Q: The target is a cytoplasmic protein from Gammaproteobacteria: MLKKQETKNEKKDGWPDYFPSDLELPPKDAVDATGTLYRLVRSLPPTEECFWSTHQEQPTRHEKCNTLEKKEAVYGTSMWASKDLLLEAMESLPEALKQRKLACGVVNASMGKMRKTLEEGHITLWLKKSSQIHINFSEAK

The starting design is a 66-residue minibinder: NKLLKSIPYIFIMNDEDLKAYVNENVDSKEEFEAVAKEAVENGILSEDDKEEAEYLVGPFIEAKEQ

Here is the predicted structure of the unmutated complex.
């Protein structure tokens, strides 16, 4: 017997279970992930944990958000689309973050959706639970 | 200045990073509030963003000031 279990899967479509049901995630204006992205990671080669969302690192962070945009971003992962802009932003970051390593990788639609956020060059990437994104990332040159 | 340029990135810092950020860059609540007000005036933050930023960093400033 063939049962169409996919009607809810299209709305869920492999997104993490921790995405709250009262938000539309990824946001409607997010686009398919694409291009070369950069991120500060704790290790090279990166592990899956290197790409945890703010929510995965701090499950209660959404409680501090007072705007929809900030609450949506909590469930995504910070990335940069430009190495130079990431390096420029690093000048303003704490010294502890400057000890992290710069990783680079190509992302695609099977990994999730993304949106330009914050300042020029910054991206929020909402990852599917099976993305395996860390496999595509290595030391940036 | 450095605080003004860095203030948008507060929203992507976890608590460990926020503590380090405050310890390195913020000497007082008054200083941070002045920079956040300038960020609103320059269109870098909305009023809601300013309120959230102050809420996020406040505990770490308070702990530093002891």
């Amino acid at each position: 017997m063939l049962k169409k279990q996919e009607t809810k899967n299209e709305k869920k479509d492999g997104w993490p279970d921790y995405f709250p049901s009262d938000l539309e995630l990824p946001p409607k204006d997010a686009v398919d992930a694409t291009g070369t992205l950069y991120r500060l990671v704790r290790s090279l080669p990166p592990t899956e944990e290197c790409f945890w969302s703010t929510h995965q690192e701090q499950p209660t962070r959404h409680e501090k958000c007072n705007t929809l945009e900030k609450k949506e971003a909590v469930y995504g992962t910070s990335m940069w689309a430009s190495k130079d802009l990431l390096l420029e932003a690093m000048e303003s970051l704490p010294e502890a973050l400057k000890q992290r390593k710069l990783a680079c990788g190509v992302v695609n639609a099977s990994m999730g959706k993304m949106r330009k956020t914050l300042e020029e060059g910054h991206i929020t990437l909402w990852l599917k639970k099976s993305s395996q994104i860390h496999i595509n990332f290595s030391e940036a040159k | 200045n450095k605080l003004l340029k860095s203030i948008p990135y507060i929203f992507i810092m976890n608590d460990e990073d926020l503590k380090a950020y405050v310890n390195e860059n913020v000497d007082s609540k008054e200083e941070f509030e002045a920079v956040a007000k300038e960020a609103v005036e320059n269109g870098i933050l909305s009023e809601d963003d300013k309120e959230e930023a102050e809420y996020l960093v406040g505990p770490f400033i308070e702990a530093k000031e002891q």

Where do they meet?

A: Binder helix 1 rests against target Trp80, Leu93 and Leu118. Helix 2 covers target Pro94 and pairs acids with Arg42 and Arg100, while helix 4 meets the target between Lys64 and Lys70. These structures are computed, so every binding effect is a prediction rather than a measurement.

Q: Does Asp15Asn in the binder help or harm binding?

A: Neither, really, by prediction. Both side chains hydrogen-bond to target Gln58 from helix 2, suggesting that this contact needs no charge. The starting sequence remains the working design.

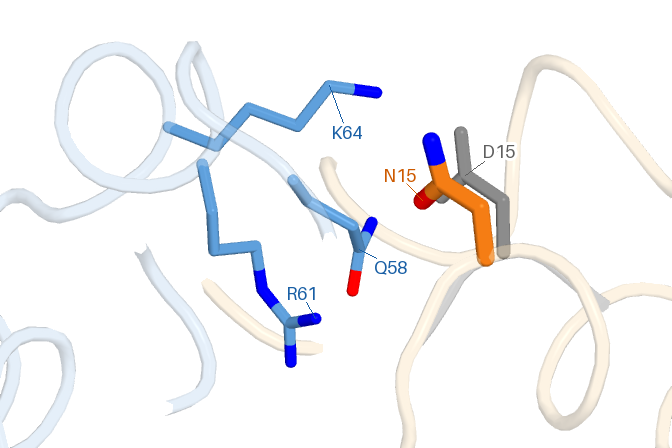
Asp15Asn near target Gln58, Arg61 and Lys64, with the old side chain gray, the new one orange and target residues blue. Each close-up shows one of several predicted models, with close polar atoms joined by dashes; the discussion ignores those that don't recur across predictions.

Q: Would Ala20Lys with Tyr21Ser be worth keeping?

A: No, predicted binding declines sharply. Both original helix 2 residues lie against target Pro94, and the mutant cannot be placed reliably. Losing nonpolar cover there may matter, but neither mutation is isolated.

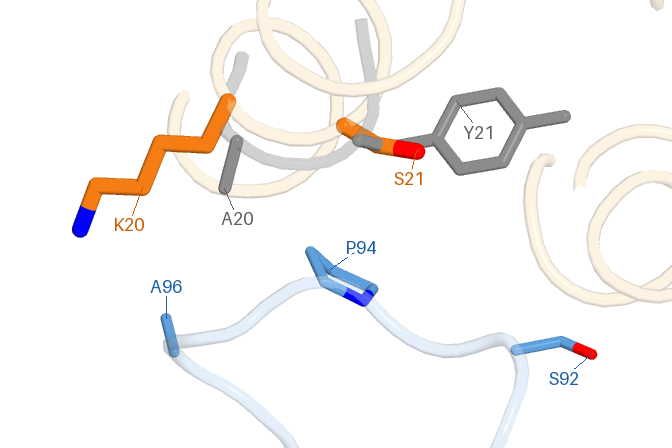
Ala20Lys and Tyr21Ser near target Ser92, Pro94 and Ala96.

Q: Do Asn14Ser and Asp17Glu give the target a stronger partner?

A: No, a far weaker one is predicted, with no dependable placement. Binder Asn14, in a loop, hydrogen-bonds to target Glu57, and binder Asp17 forms a salt bridge with target Arg100. Both mutations alter reach, which could misalign these contacts.

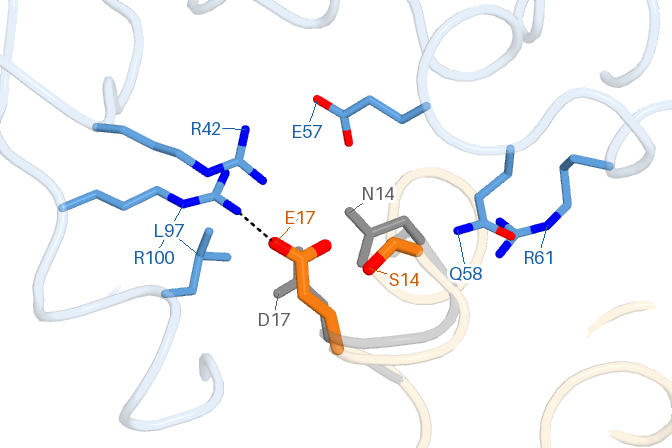
Asn14Ser and Asp17Glu near target Glu57, Gln58, Leu97 and Arg100.

Q: Assume Lys2Leu and Asn14Ser are introduced. Is binding predicted to drop?

A: Yes, it is. Binder Lys2 only grazes target Glu91, so shortening Asn14, which contacts target Glu57 and Gln58, is the likelier cause. Still, Asn14Ser never appears alone, and this mutant's position is uncertain.

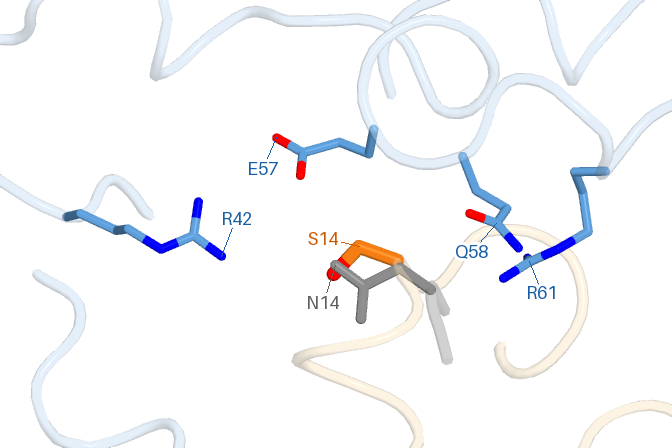
Asn14Ser near target Glu57, Gln58 and Arg61.

Q: Does Pro8Trp with Glu52Leu help or harm?

A: It harms predicted binding greatly. Binder Pro8 touches target Glu119, while binder Glu52 lies against target Cys65 and Lys70 and hydrogen-bonds to the Asn66 backbone. No convincing complex emerges to show which replacement fits poorly.

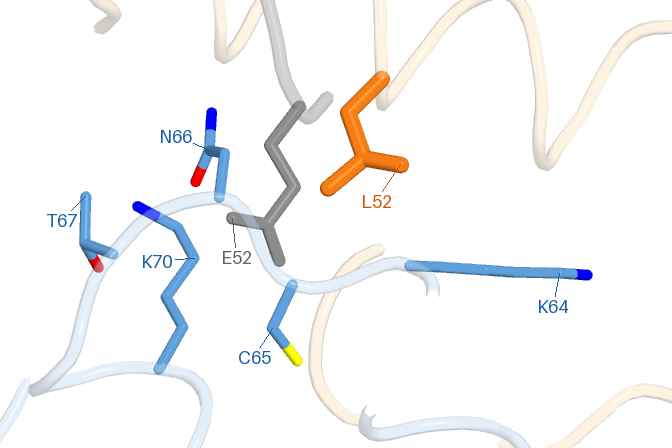
Glu52Leu near target Cys65, Asn66 and Lys70.

Q: Would Glu52Met alone be worth adopting?

A: Yes, predicted binding improves greatly, and it enters the working design. On helix 4, methionine gives up the bond to target Asn66 but stays against Cys65 and Lys70, where its flexible, nonpolar chain may fit well. Binder Asp15 also gains a salt bridge with target Arg61, so the benefit may be partly indirect.

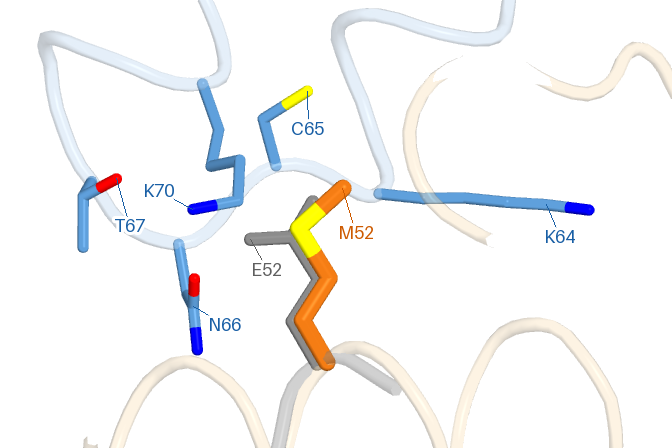
Glu52Met near target Cys65, Asn66 and Lys70.

Q: Does Phe11Trp make a stronger partner than this working design?

A: No, a weaker one in the model. The larger ring on helix 1 keeps target Lys70 and adds Ala73, Val74, Leu118 and a backbone hydrogen bond to Arg61. Elsewhere, contacts with target Ser78, Leu97 and Thr67 disappear, so the bulk may shift the binder's seating.

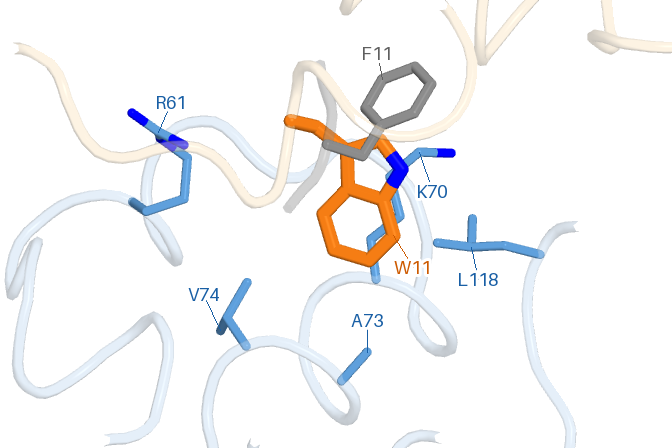
Phe11Trp near target Lys70, Ala73, Val74 and Leu118.

Q: Suppose Glu24Met and Ile44Tyr go in. Does binding drop?

A: Yes, it is predicted to drop steeply, leaving no clear binding arrangement. Binder Glu24 touches target Pro94 and hydrogen-bonds to the Glu95 backbone, a bond methionine is unlikely to replace. Binder loop residue Ile44 only brushes target Glu119, though tyrosine there could contribute too.

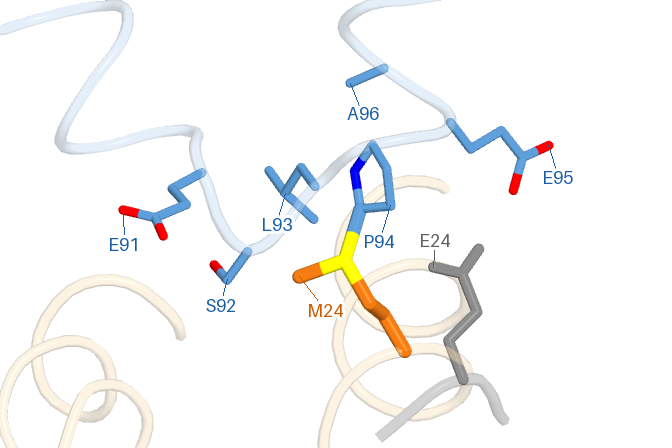
Glu24Met near target Pro94 and Glu95.

Q: Tell me plainly whether Leu56Gln helps or harms.

A: It harms predicted binding severely. Leu56, on binder helix 4, rests against target Arg61 and Lys64, whose long carbon stems probably favor a nonpolar neighbor. The mutant's own contacts are too uncertain to describe.

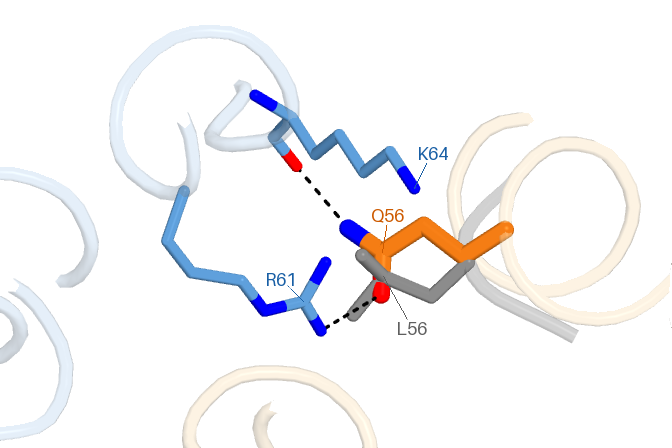
Leu56Gln near target Arg61 and Lys64.

Q: Are Tyr9Phe and Glu16Asp worth keeping together?

A: No, computed binding declines sharply. The binder's ring at position 9 still meets target Trp80 and Ala89 but trades Glu119 for Leu93. The shorter acid at position 16 loses its salt bridge with target Arg42. Either seemingly conservative mutation could be responsible.

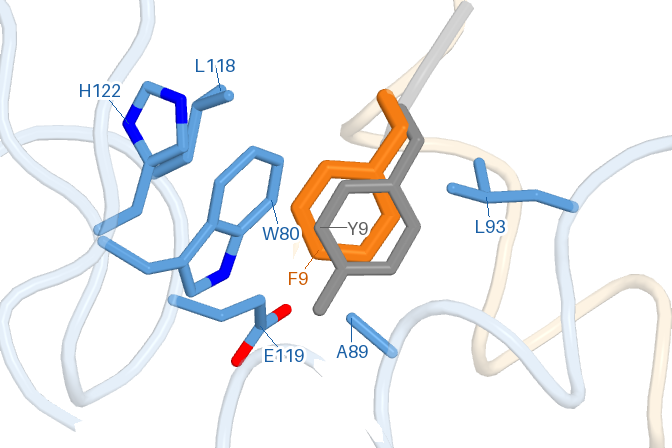
Tyr9Phe near target Trp80, Ala89, Leu93 and Glu119.

Q: Does the target get a stronger partner from Glu16Met with Leu18His?

A: No, a much weaker one is expected, without a trustworthy placement. Methionine cannot preserve the salt bridge to target Arg42. Binder Leu18 hardly reaches target Arg61, but histidine there might disturb the binder's own packing.

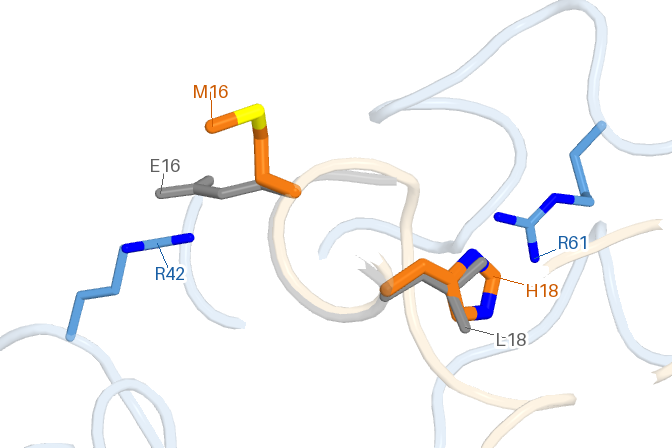
Glu16Met and Leu18His, overlaid on the earlier design's pose, near target Arg42 and Arg61.

Q: Assume Pro8Lys and Met52Asp are introduced. Is a drop predicted?

A: No, binding is predicted to stay level, so neither is kept. Binder Lys8 forms a salt bridge with target Glu119. Binder Asp52 leaves target Lys70 and hydrogen-bonds to Asn66, while binder Asp15 loses its bonds to target Gln58. Gains and losses may cancel.

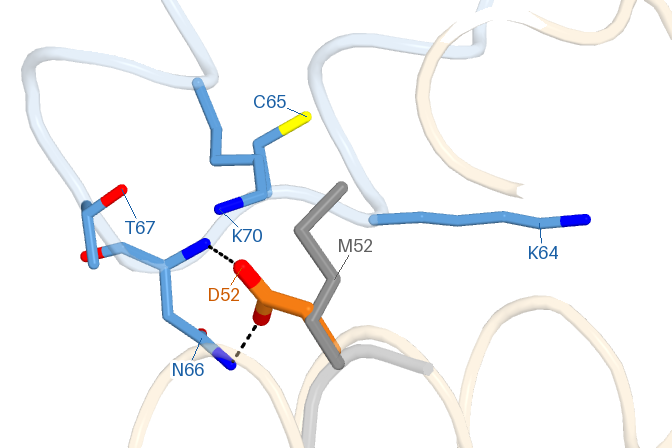
Met52Asp near target Cys65, Asn66 and Lys70.

Q: Does Pro8Lys help or harm when paired with Tyr21Phe?

A: The pair helps predicted binding, and both join the working design. Binder Lys8 again pairs with target Glu119, which also gains a hydrogen bond from binder Tyr9. Binder Phe21 covers target Pro94 as tyrosine does. The added polar contacts are a plausible cause, but the credit cannot be divided.

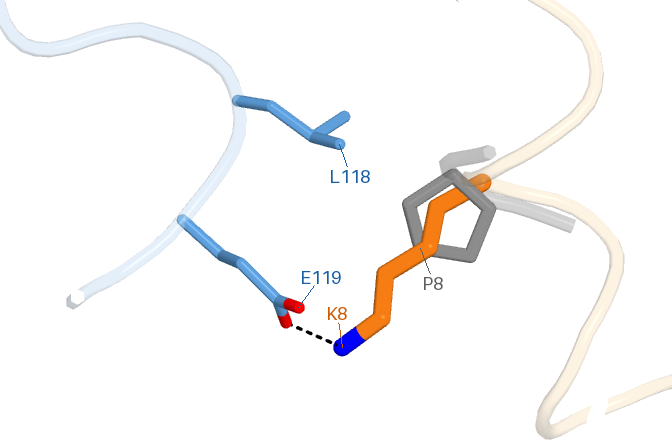
Pro8Lys near target Leu118 and Glu119.

Q: Would Phe21Ser with Tyr55Glu be worth adopting?

A: Not especially; predicted binding barely changes, and the working design stands. Binder Ser21 lets go of target Pro94, and binder Glu55 keeps little of tyrosine's contact with target Lys64. Binder Phe11 may compensate through new contacts with target Arg61, Ala73 and Val74.

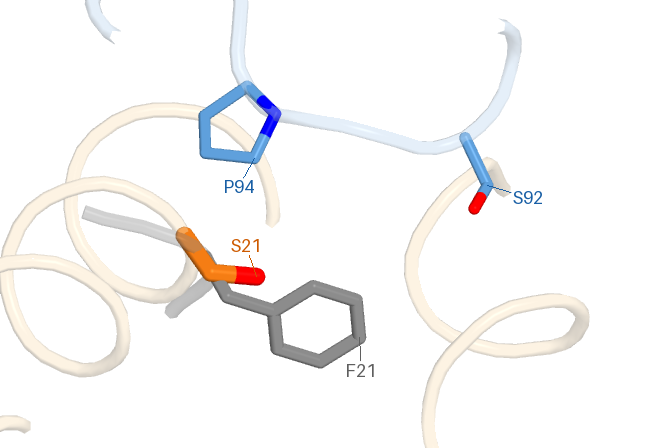
Phe21Ser near target Ser92 and Pro94.

Q: Do Lys2Leu and Asn25Phe make a stronger partner?

A: Yes, a stronger one is predicted, and both are carried forward. Binder Asn25 has no lasting contact, whereas phenylalanine reaches from helix 2 onto target Ser92, Leu93 and Pro94. Binder Leu2 also settles against target Ser92. Together they probably bury more of this patch.

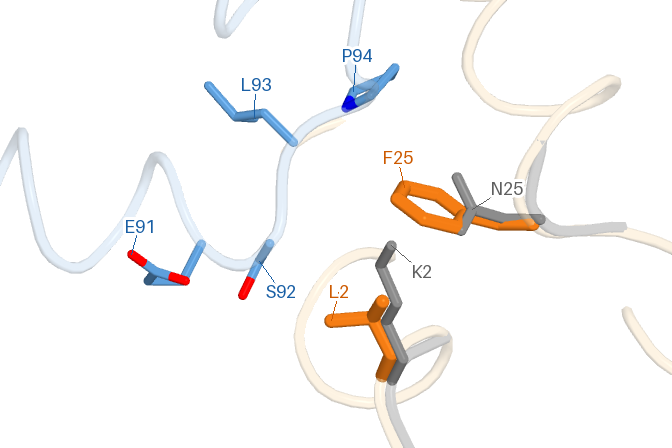
Lys2Leu and Asn25Phe near target Glu91, Ser92, Leu93 and Pro94.

Q: Suppose Leu56Gln goes into this working design. Does binding drop?

A: Yes, a large drop is predicted. Glutamine hydrogen-bonds to the backbone of target Lys64 but loses leucine's contact with Arg61, and binder Asn14 and Asp15 loosen their hold on target Gln58. The new bond apparently cannot repay those losses.

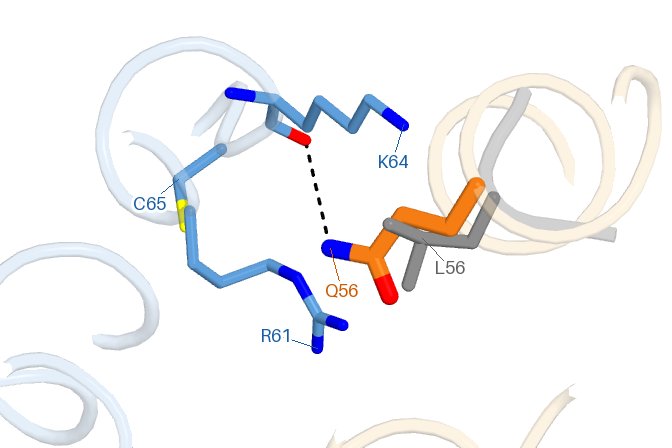
Leu56Gln near target Arg61, Lys64 and Cys65.

Q: Which design comes out best overall?

A: The one carrying Lys2Leu, Pro8Lys, Tyr21Phe, Asn25Phe and Glu52Met. It is predicted to bind far better than the start, with a confidently modeled interface: NLLLKSIKYIFIMNDEDLKAFVNEFVDSKEEFEAVAKEAVENGILSEDDKEMAEYLVGPFIEAKEQ

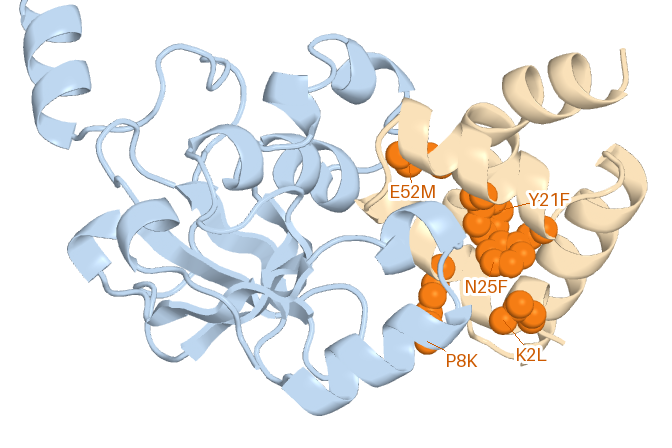
The final complex, with the target pale blue, the binder pale orange and the side chains that differ from the start as orange spheres.

Q: What does this target want from a binder?

A: The predictions favor methionine at binder position 52, against target Cys65 and Lys70, and leucine at 56, against target Arg61 and Lys64. Single mutations support both choices. Paired mutations support binder Leu2, Phe21 and Phe25 around target Ser92 to Pro94, and binder Lys8 opposite target Glu119, though the ring at 21 can be dispensable.

They also favor retaining binder Tyr9 against target Trp80, and binder Asn14, Glu16 and Asp17 at their present lengths, facing target Glu57, Arg42 and Arg100 respectively. That evidence likewise comes from pairs. They argue against glutamine at 56 and tryptophan at 11, where new local contacts come with losses elsewhere.